# Mutating a minibinder against an SseB N-terminal domain protein

The starting design was a helical minibinder of 94 residues, set against the SseB protein N-terminal domain-containing protein from Hyphomicrobiales. All structures and binding outcomes described here were computed, and none was measured.

Target sequence, possibly a single domain of the protein: MFEPENSLEALMQAAGRDPAIVPRFYRALLDAEIYVLTPEAPVEPGTQRSLDHREAINVATVGFQGLTWLPAFTSRKRISDYVKEPEVCLGASARNLFAMLPNANFWLNPLSECQKPMPASEIALLMQGTIFEKLQSAGGGT

Starting binder sequence: SSKKVDFKEAIEIVKEFVKENLGNKELLKKAERYYEHATRARLQFFLQDILESLPLEKREEVFKKIESKLRKRFPKAKDIDLLSEFWKRFLLMQ

Here is the predicted structure of the unmutated complex.
């Protein structure tokens, strides 16, 4: 059972049920802190959120349906839901992560009841601001 | 006990499997990094990296071999059950 931990997660859940909410979710996402996993780095949980190019190489990935995805999490609880224990992570705004990893496919809260695959093409539209024009006509999906 | 996993030992078991069966030097380097702060999650990431280095059709076979070696050492460990359930669900979704 998915119970939102924060306002981003509440919007994410609502956007899954009502496409009209998707633009609000995307706006909230860009400014929200999300977490990626760095299990190869000797870094304790809660360490500084900034990523550089070299840290991006060490970010955990997962293969799914022929693509490489970056698991990303909307709260520390979703990390625990995914791996069933605390794990080393780095927190940053989604905008900063998308900018630092511009060709990556992100998978928000993978394998959870409230998950969202975000292909690099969708993220590019979001970063350019053009996705909002598309959402007016199409409803945007999850 | 057999119910509690020593994750450094688990990573060494999987590393030895990679050395003997796959010969992938990049995976062996990753094993060293995961070993330093070994946890179930890091073992899960190591297994993920291994399977992603393989053609899709070999992934289930290799996973089952690795699981068997881990189960021999930790026969009733719930942490191995969690890894197995995660990967089986992930394979079904492919």
């Amino acid at each position: 059972m998915f119970e939102p931990e924060n306002s981003l997660e509440a919007l994410m859940q609502a956007a899954g049920r009502d496409p009209a909410i998707v633009p609000r979710f995307y706006r909230a996402l860009l400014d929200a802190e999300i977490y990626v996993l760095t299990p190869e780095a000797p870094v304790e949980p809660g360490t500084q959120r900034s990523l550089d190019h070299r840290e991006a190489i060490n970010v955990a990935t997962v293969g799914f349906q022929g693509l490489t995805w970056l698991p990303a999490f909307t709260s520390r609880k979703r990390i625990s839901d995914y791996v069933k224990e605390p794990e080393v992570c780095l927190g940053a705004s989604a905008r900063n992560l998308f900018a630092m990893l511009p060709n990556a496919n992100f998978w928000l809260n993978p394998l959870s009841e409230c998950q969202k695959p975000m292909p690099a093409s969708e993220i590019a539209l979001l970063m350019q601001g053009t996705i909002f024009e598309k959402l007016q006509s199409a409803g945007g999906g999850t | 006990s057999s119910k509690k996993v020593d994750f450094k030992e688990a990573i060494e078991i999987v590393k030895e499997f990679v050395k003997e069966n796959l010969g992938n030097k990049e995976l062996l380097k990753k094993a060293e990094r995961y070993y330093e702060h070994a946890t179930r999650a890091r073992l899960q990431f190591f297994l993920q990296d291994i399977l992603e280095s393989l053609p899709l059709e070999k992934r289930e076979e290799v996973f089952k071999k690795i699981e068997s070696k881990l189960r021999k050492r930790f026969p009733k460990a719930k942490d191995i059950d969690l890894l197995s359930e995660f990967w089986k669900r992930f394979l079904l979704m492919q």

The binder's helix 2 faced a target loop, with K30, R33 and Y34 gathered around target E40. The start of helix 3 met the acidic target residues E85 and E87, while binder F45 lay on target L37, P39 and A60. From helix 5, F86, F90 and M93 covered a hydrophobic patch that included target V62, F64, W107 and L111.

## 1. R42Y

Binder R42, in helix 3, formed a salt bridge with target E87 and lay against target P39, hydrogen bonding to its backbone. With tyrosine there, predicted affinity fell, and the starting design remained the running best. The mutant could not be placed reliably on the target, possibly because a neutral ring cannot pair with glutamate as a positive side chain does.

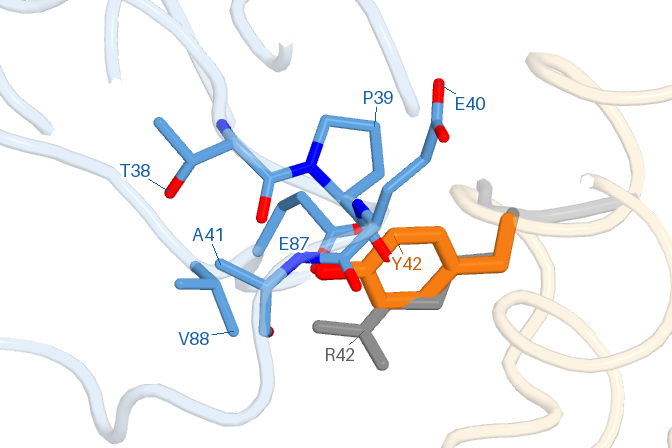
R42Y laid onto the earlier pose, with the old side chain in gray, the new one in orange, and target residues including P39 and E87 in blue. The close-ups each come from a single predicted structure, whose polar contacts are dashed; a bond that most other predictions lack is treated as absent in the text.

## 2. R40M and M93S

In helix 3, binder R40 hydrogen bonded to the backbone of target V83 and, through its own backbone, to target E85. Binder M93, in helix 5, touched target F64 and L111. Predicted affinity was lower for the double mutant, and its position was uncertain. Methionine lacks arginine's hydrogen bond donors and serine covers little hydrophobic surface, so either mutation could have been responsible.

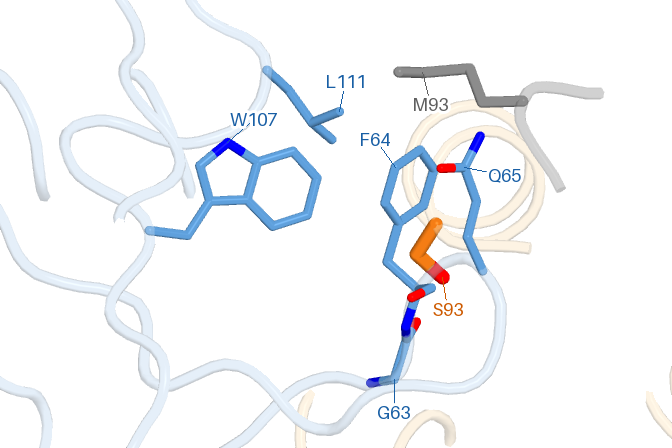
M93S overlaid on the earlier pose, near target F64, W107 and L111.

## 3. H37R and I50V

Binder H37, in the loop between helices 2 and 3, rested on target P42, while I50 in helix 3 had no lasting target contact. Predicted affinity rose, and both mutations entered the running best.

R37 lay along target V43, E44 and P45 and formed a salt bridge with E44, whereas V50 stayed out of steady contact. Elsewhere, binder R40 gained a salt bridge with target E85, and binder Q94 lost its hydrogen bond to the backbone of target Q65. A long, positive side chain reaching another glutamate is a plausible explanation, although neither mutation was tested alone.

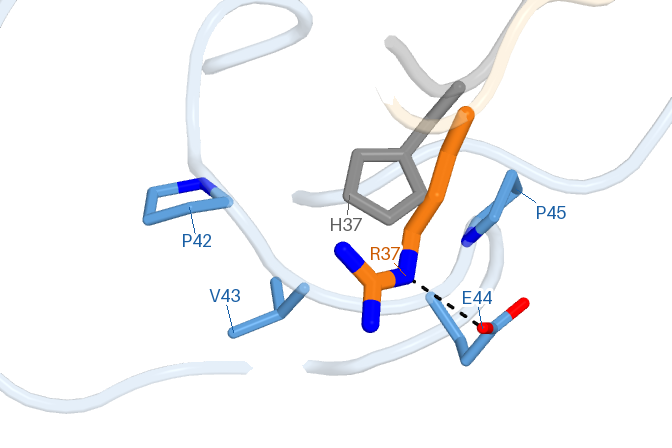
H37R beside target P42, V43, E44 and P45.

## 4. F45W

Binder F45, in helix 3, sat against target L37 and P39. Replacing it with tryptophan made predicted affinity fall sharply, and the mutation was dropped. No dependable binding arrangement emerged. Both side chains are aromatic, so the larger indole may simply have fitted this site poorly.

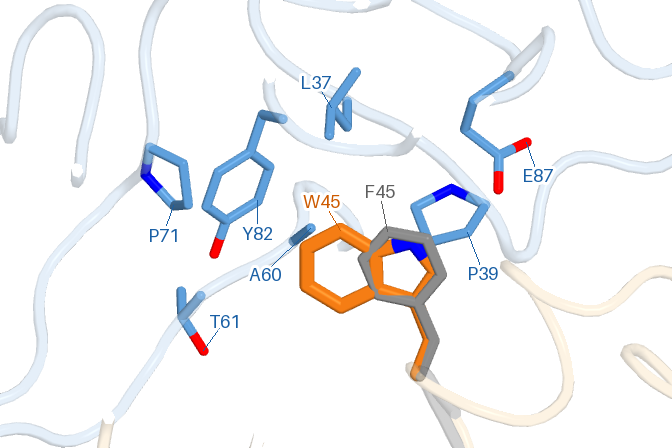
F45W among target L37, P39, A60 and Y82.

## 5. K30N

This mutation put asparagine in place of binder K30, a helix 2 residue salt-bridged to target E40. Predicted affinity was far lower than for the running best, and the binder's placement was unclear. Asparagine is shorter and uncharged, which suggests that the charge pair mattered even with binder R33 also available to that glutamate.

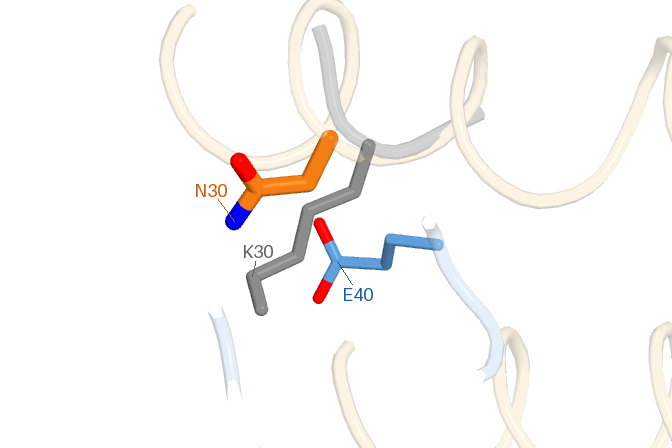
K30N superimposed on the earlier pose, with target E40.

## 6. R42K and F45W

Both mutations fell in helix 3, where binder R42 engaged target P39 and E87 and binder F45 contacted target L37 and P39. A large fall in predicted affinity followed, with no trustworthy model of the new contacts. F45W had done similar damage alone and could account for the result, so this mutant said little about lysine.

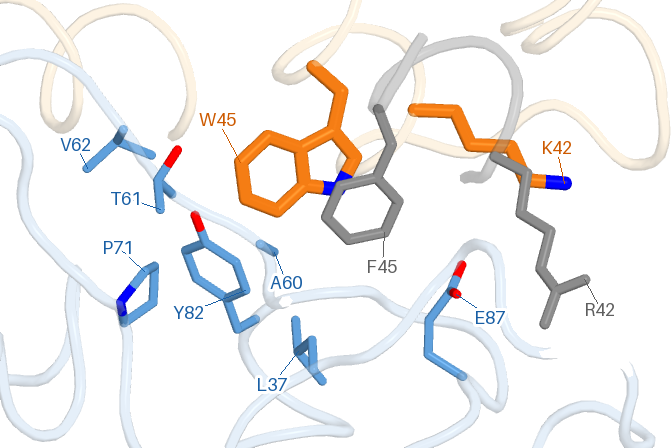
F45W and R42K with target L37, A60, Y82 and E87.

## 7. F45W and L56K

Here the mutation of binder F45, the ring resting on target L37 and P39, was paired with one at L56, a helix 4 residue with no regular target contact. Predicted affinity was much lower. The complex was poorly defined, and the bulk of tryptophan was again the simplest explanation, with the effect of L56K unknown.

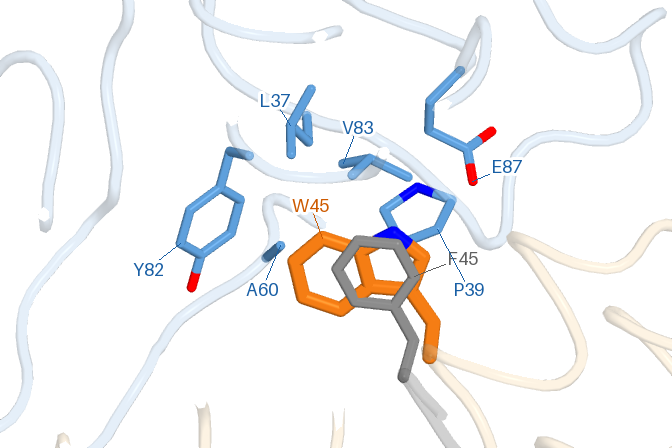
F45W near target L37, P39, V83 and E87.

## 8. R33K and R42N

Binder R33 in helix 2 made a salt bridge with target E40, as binder R42 did with target E87. When they became lysine and asparagine, predicted affinity fell steeply, and the mutant's contacts could not be established. Lysine keeps the charge with less reach, while asparagine gives up both. That makes R42N the likelier cause, though the two were not separated.

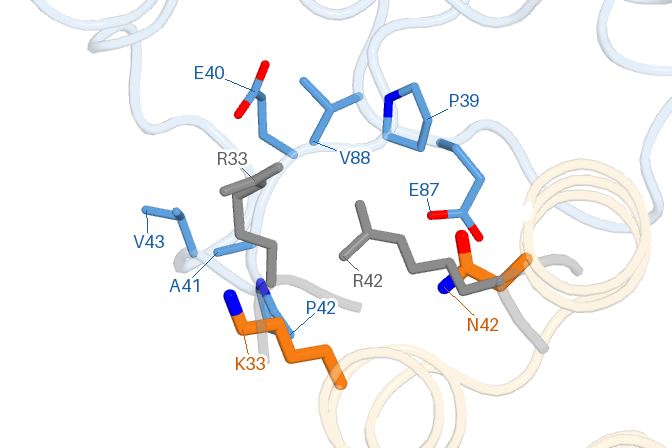
R42N and R33K with target P39, E40 and E87.

## 9. Y34R and E52D

Binder Y34, in helix 2, leaned on target P39 and E40. Binder E52, in helix 3, touched target V62 and hydrogen bonded to the backbone of target G63. This mutant had lower predicted affinity and no settled position. Losing an aromatic ring against proline may have hurt, or aspartate may have been too short to keep the hydrogen bond.

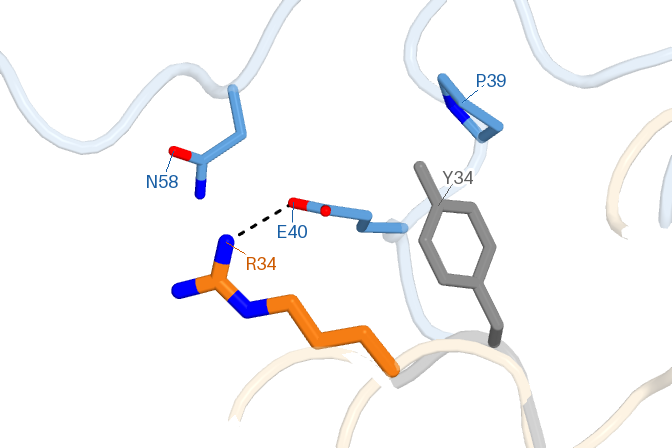
Y34R beside target P39, E40 and N58.

## 10. R37E and R42M

Binder R37 and R42 were paired with target E44 and E87, respectively. Glutamate at the first position and methionine at the second left predicted affinity far lower. There was no reliable structure to inspect, but charge offers a likely reading: one mutation set an acid near an acid, and the other removed a glutamate's positive partner.

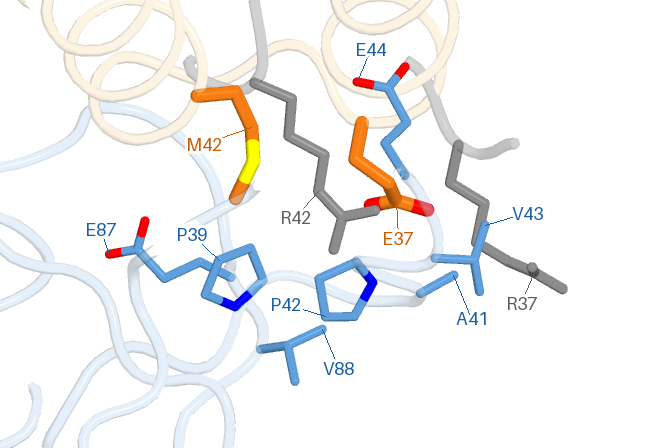
R42M and R37E with target P39, V43, E44 and E87.

## 11. R37D

Aspartate replaced binder R37, the loop residue that ran along target V43, E44 and P45. Predicted affinity fell a long way, and the binding arrangement became uncertain. This single mutation showed that the position mattered in the predictions. A short acidic side chain probably lost the packing along the loop and was repelled by target E44.

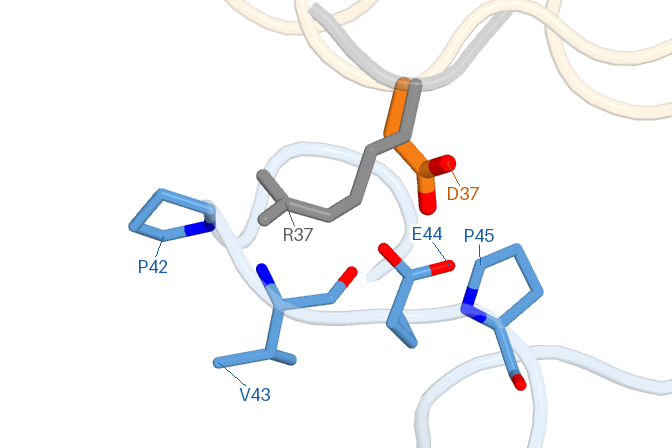
R37D laid onto the earlier pose, alongside target P42, V43, E44 and P45.

## 12. R40L and A41G

At the start of helix 3, binder R40 bonded to the backbone of target V83 and formed a salt bridge with target E85. Binder A41 touched that same glutamate and made a backbone hydrogen bond to it. The mutant's predicted affinity was much lower, and its contacts were unresolved. Leucine cannot make arginine's polar interactions, and glycine may have loosened the helix, so either or both could have contributed.

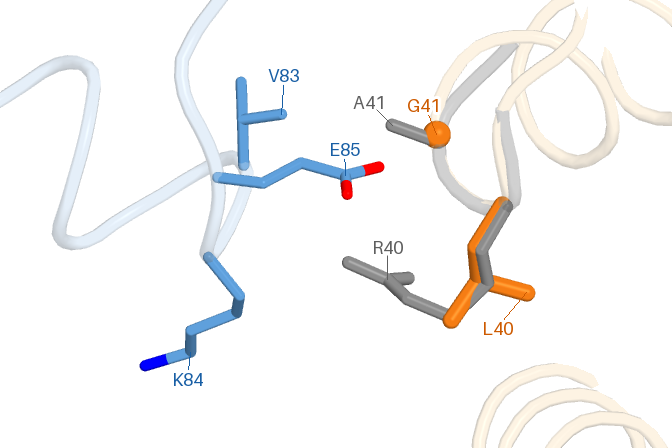
R40L and A41G overlaid on the earlier pose, with target V83, K84 and E85.

## 13. R42F and M93I

In the running best, binder R42 met target P39 and E87, and binder M93 nestled among target V62, F64, W107 and L111. Mutating both brought a steep fall in predicted affinity, without a credible bound structure. Phenylalanine presumably forfeited the salt bridge, and branched isoleucine may have followed the hydrophobic surface less well than flexible methionine.

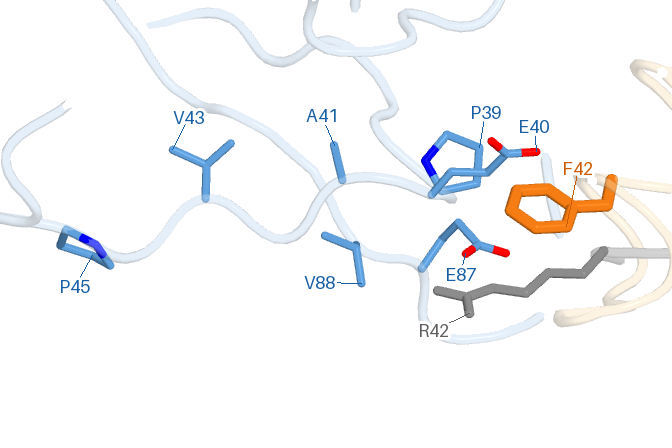
R42F near target P39, V43 and E87.

## 14. R42K and Q48N

These mutations shortened two helix 3 side chains: binder R42, the partner of target P39 and E87, and binder Q48, which hydrogen bonded to the backbone of target T61. Predicted affinity was higher, and the mutant became the running best.

K42 kept arginine's packing, backbone hydrogen bond and salt bridge, while N48 only grazed target T61. Binder F45 gained contact with target E87, binder F90 with target W107, and binder E52 hydrogen bonded to target T68. Neither mutation can be credited alone, but lysine's acceptance suggests that position 42 needed positive charge, and that tryptophan was the problem in mutant 6.

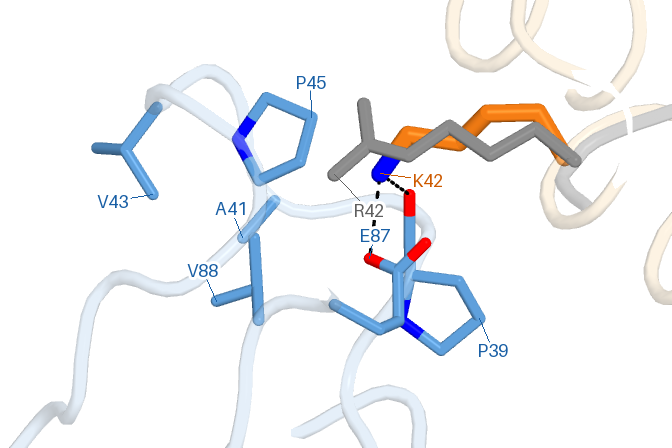
R42K with target P39, A41 and E87.

## 15. E36Q

Binder E36, in helix 2, had no persistent contact with the target. Predicted affinity rose when it became glutamine, and the mutation was carried forward. Q36 made no steady contact either, so the contacts did not explain the gain. Removing a negative charge may have eased longer-range repulsion from the target's acidic loops.

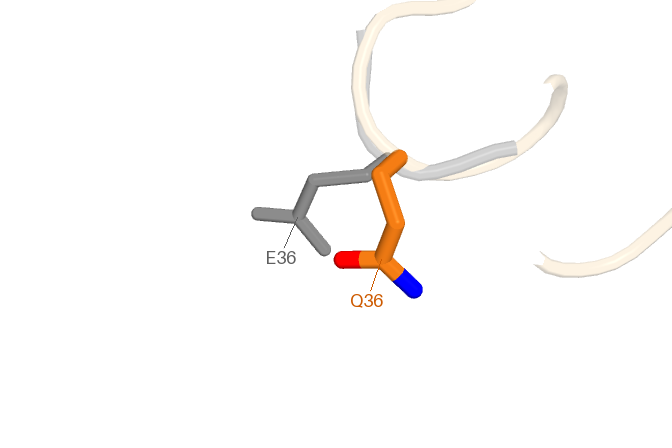
E36Q, with no target residue near enough to be drawn.

## 16. F45W and P75A

By now binder F45 touched target L37, P39, A60 and E87, while binder P75 sat in a loop without stable target contact. Predicted affinity was far lower with the two mutations, and neither was kept. The mutant could not be positioned with confidence, like every earlier one carrying F45W. That again pointed to the larger ring, although an effect of losing proline could not be excluded.

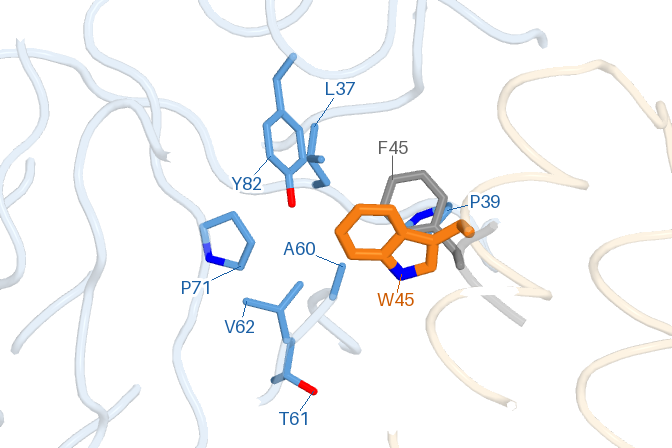
F45W among target L37, P39, A60 and V62.

## 17. T39S and L91K

Binder T39, in the loop before helix 3, hydrogen bonded to target E85, and binder L91 in helix 5 had no consistent target contact. The pair gave higher predicted affinity and joined the running best.

S39 kept the hydrogen bond, and K91 found no steady partner. Binder M93 gained contact with target V62 and a backbone-to-backbone hydrogen bond with target Q65. Binder A41 and E52 lost their hydrogen bonds to target E85 and T68, respectively, and binder K42 stopped packing against target E87 while keeping the salt bridge. These mixed changes gave no clear explanation, though added positive charge may have helped.

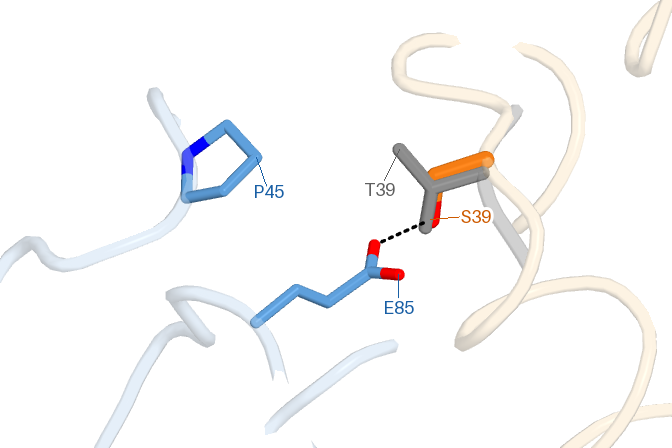
T39S with target P45 and E85.

## The final design

Mutant 17 was the overall best, carrying E36Q, H37R, T39S, R42K, Q48N, I50V and L91K. Its predicted affinity was far higher than the starting design's, and its interface was modelled with confidence.

Final binder sequence: SSKKVDFKEAIEIVKEFVKENLGNKELLKKAERYYQRASRAKLQFFLNDVLESLPLEKREEVFKKIESKLRKRFPKAKDIDLLSEFWKRFKLMQ

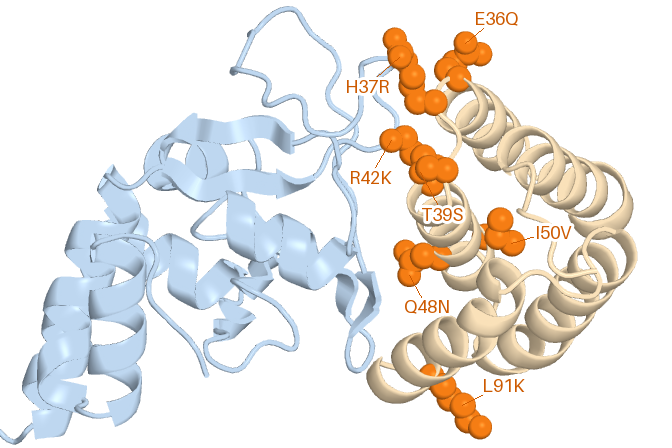
The whole final complex, with the target in pale blue, the binder in pale orange, and side chains that differ from the start as orange spheres.

## What this target wants from a binder

The predictions favor positive side chains facing the target's acidic loops: binder K30 and R33 at target E40, binder R37 at target E44, binder R40 at target E85, and lysine or arginine at binder position 42 for target E87. Single mutations support this at positions 30, 37 and 42, while the case for 33 and 40 rests on contacts and double mutants. A small hydroxyl side chain at binder position 39 also suits target E85.

For packing, the predictions favor keeping phenylalanine at binder position 45, against target L37, P39 and A60. Less directly, they support tyrosine at 34 against target P39, and methionine at 93 on target V62, F64 and W107. They argue against tryptophan at binder position 45, acidic residues at 37, and giving up the positive charge at 30 or 42.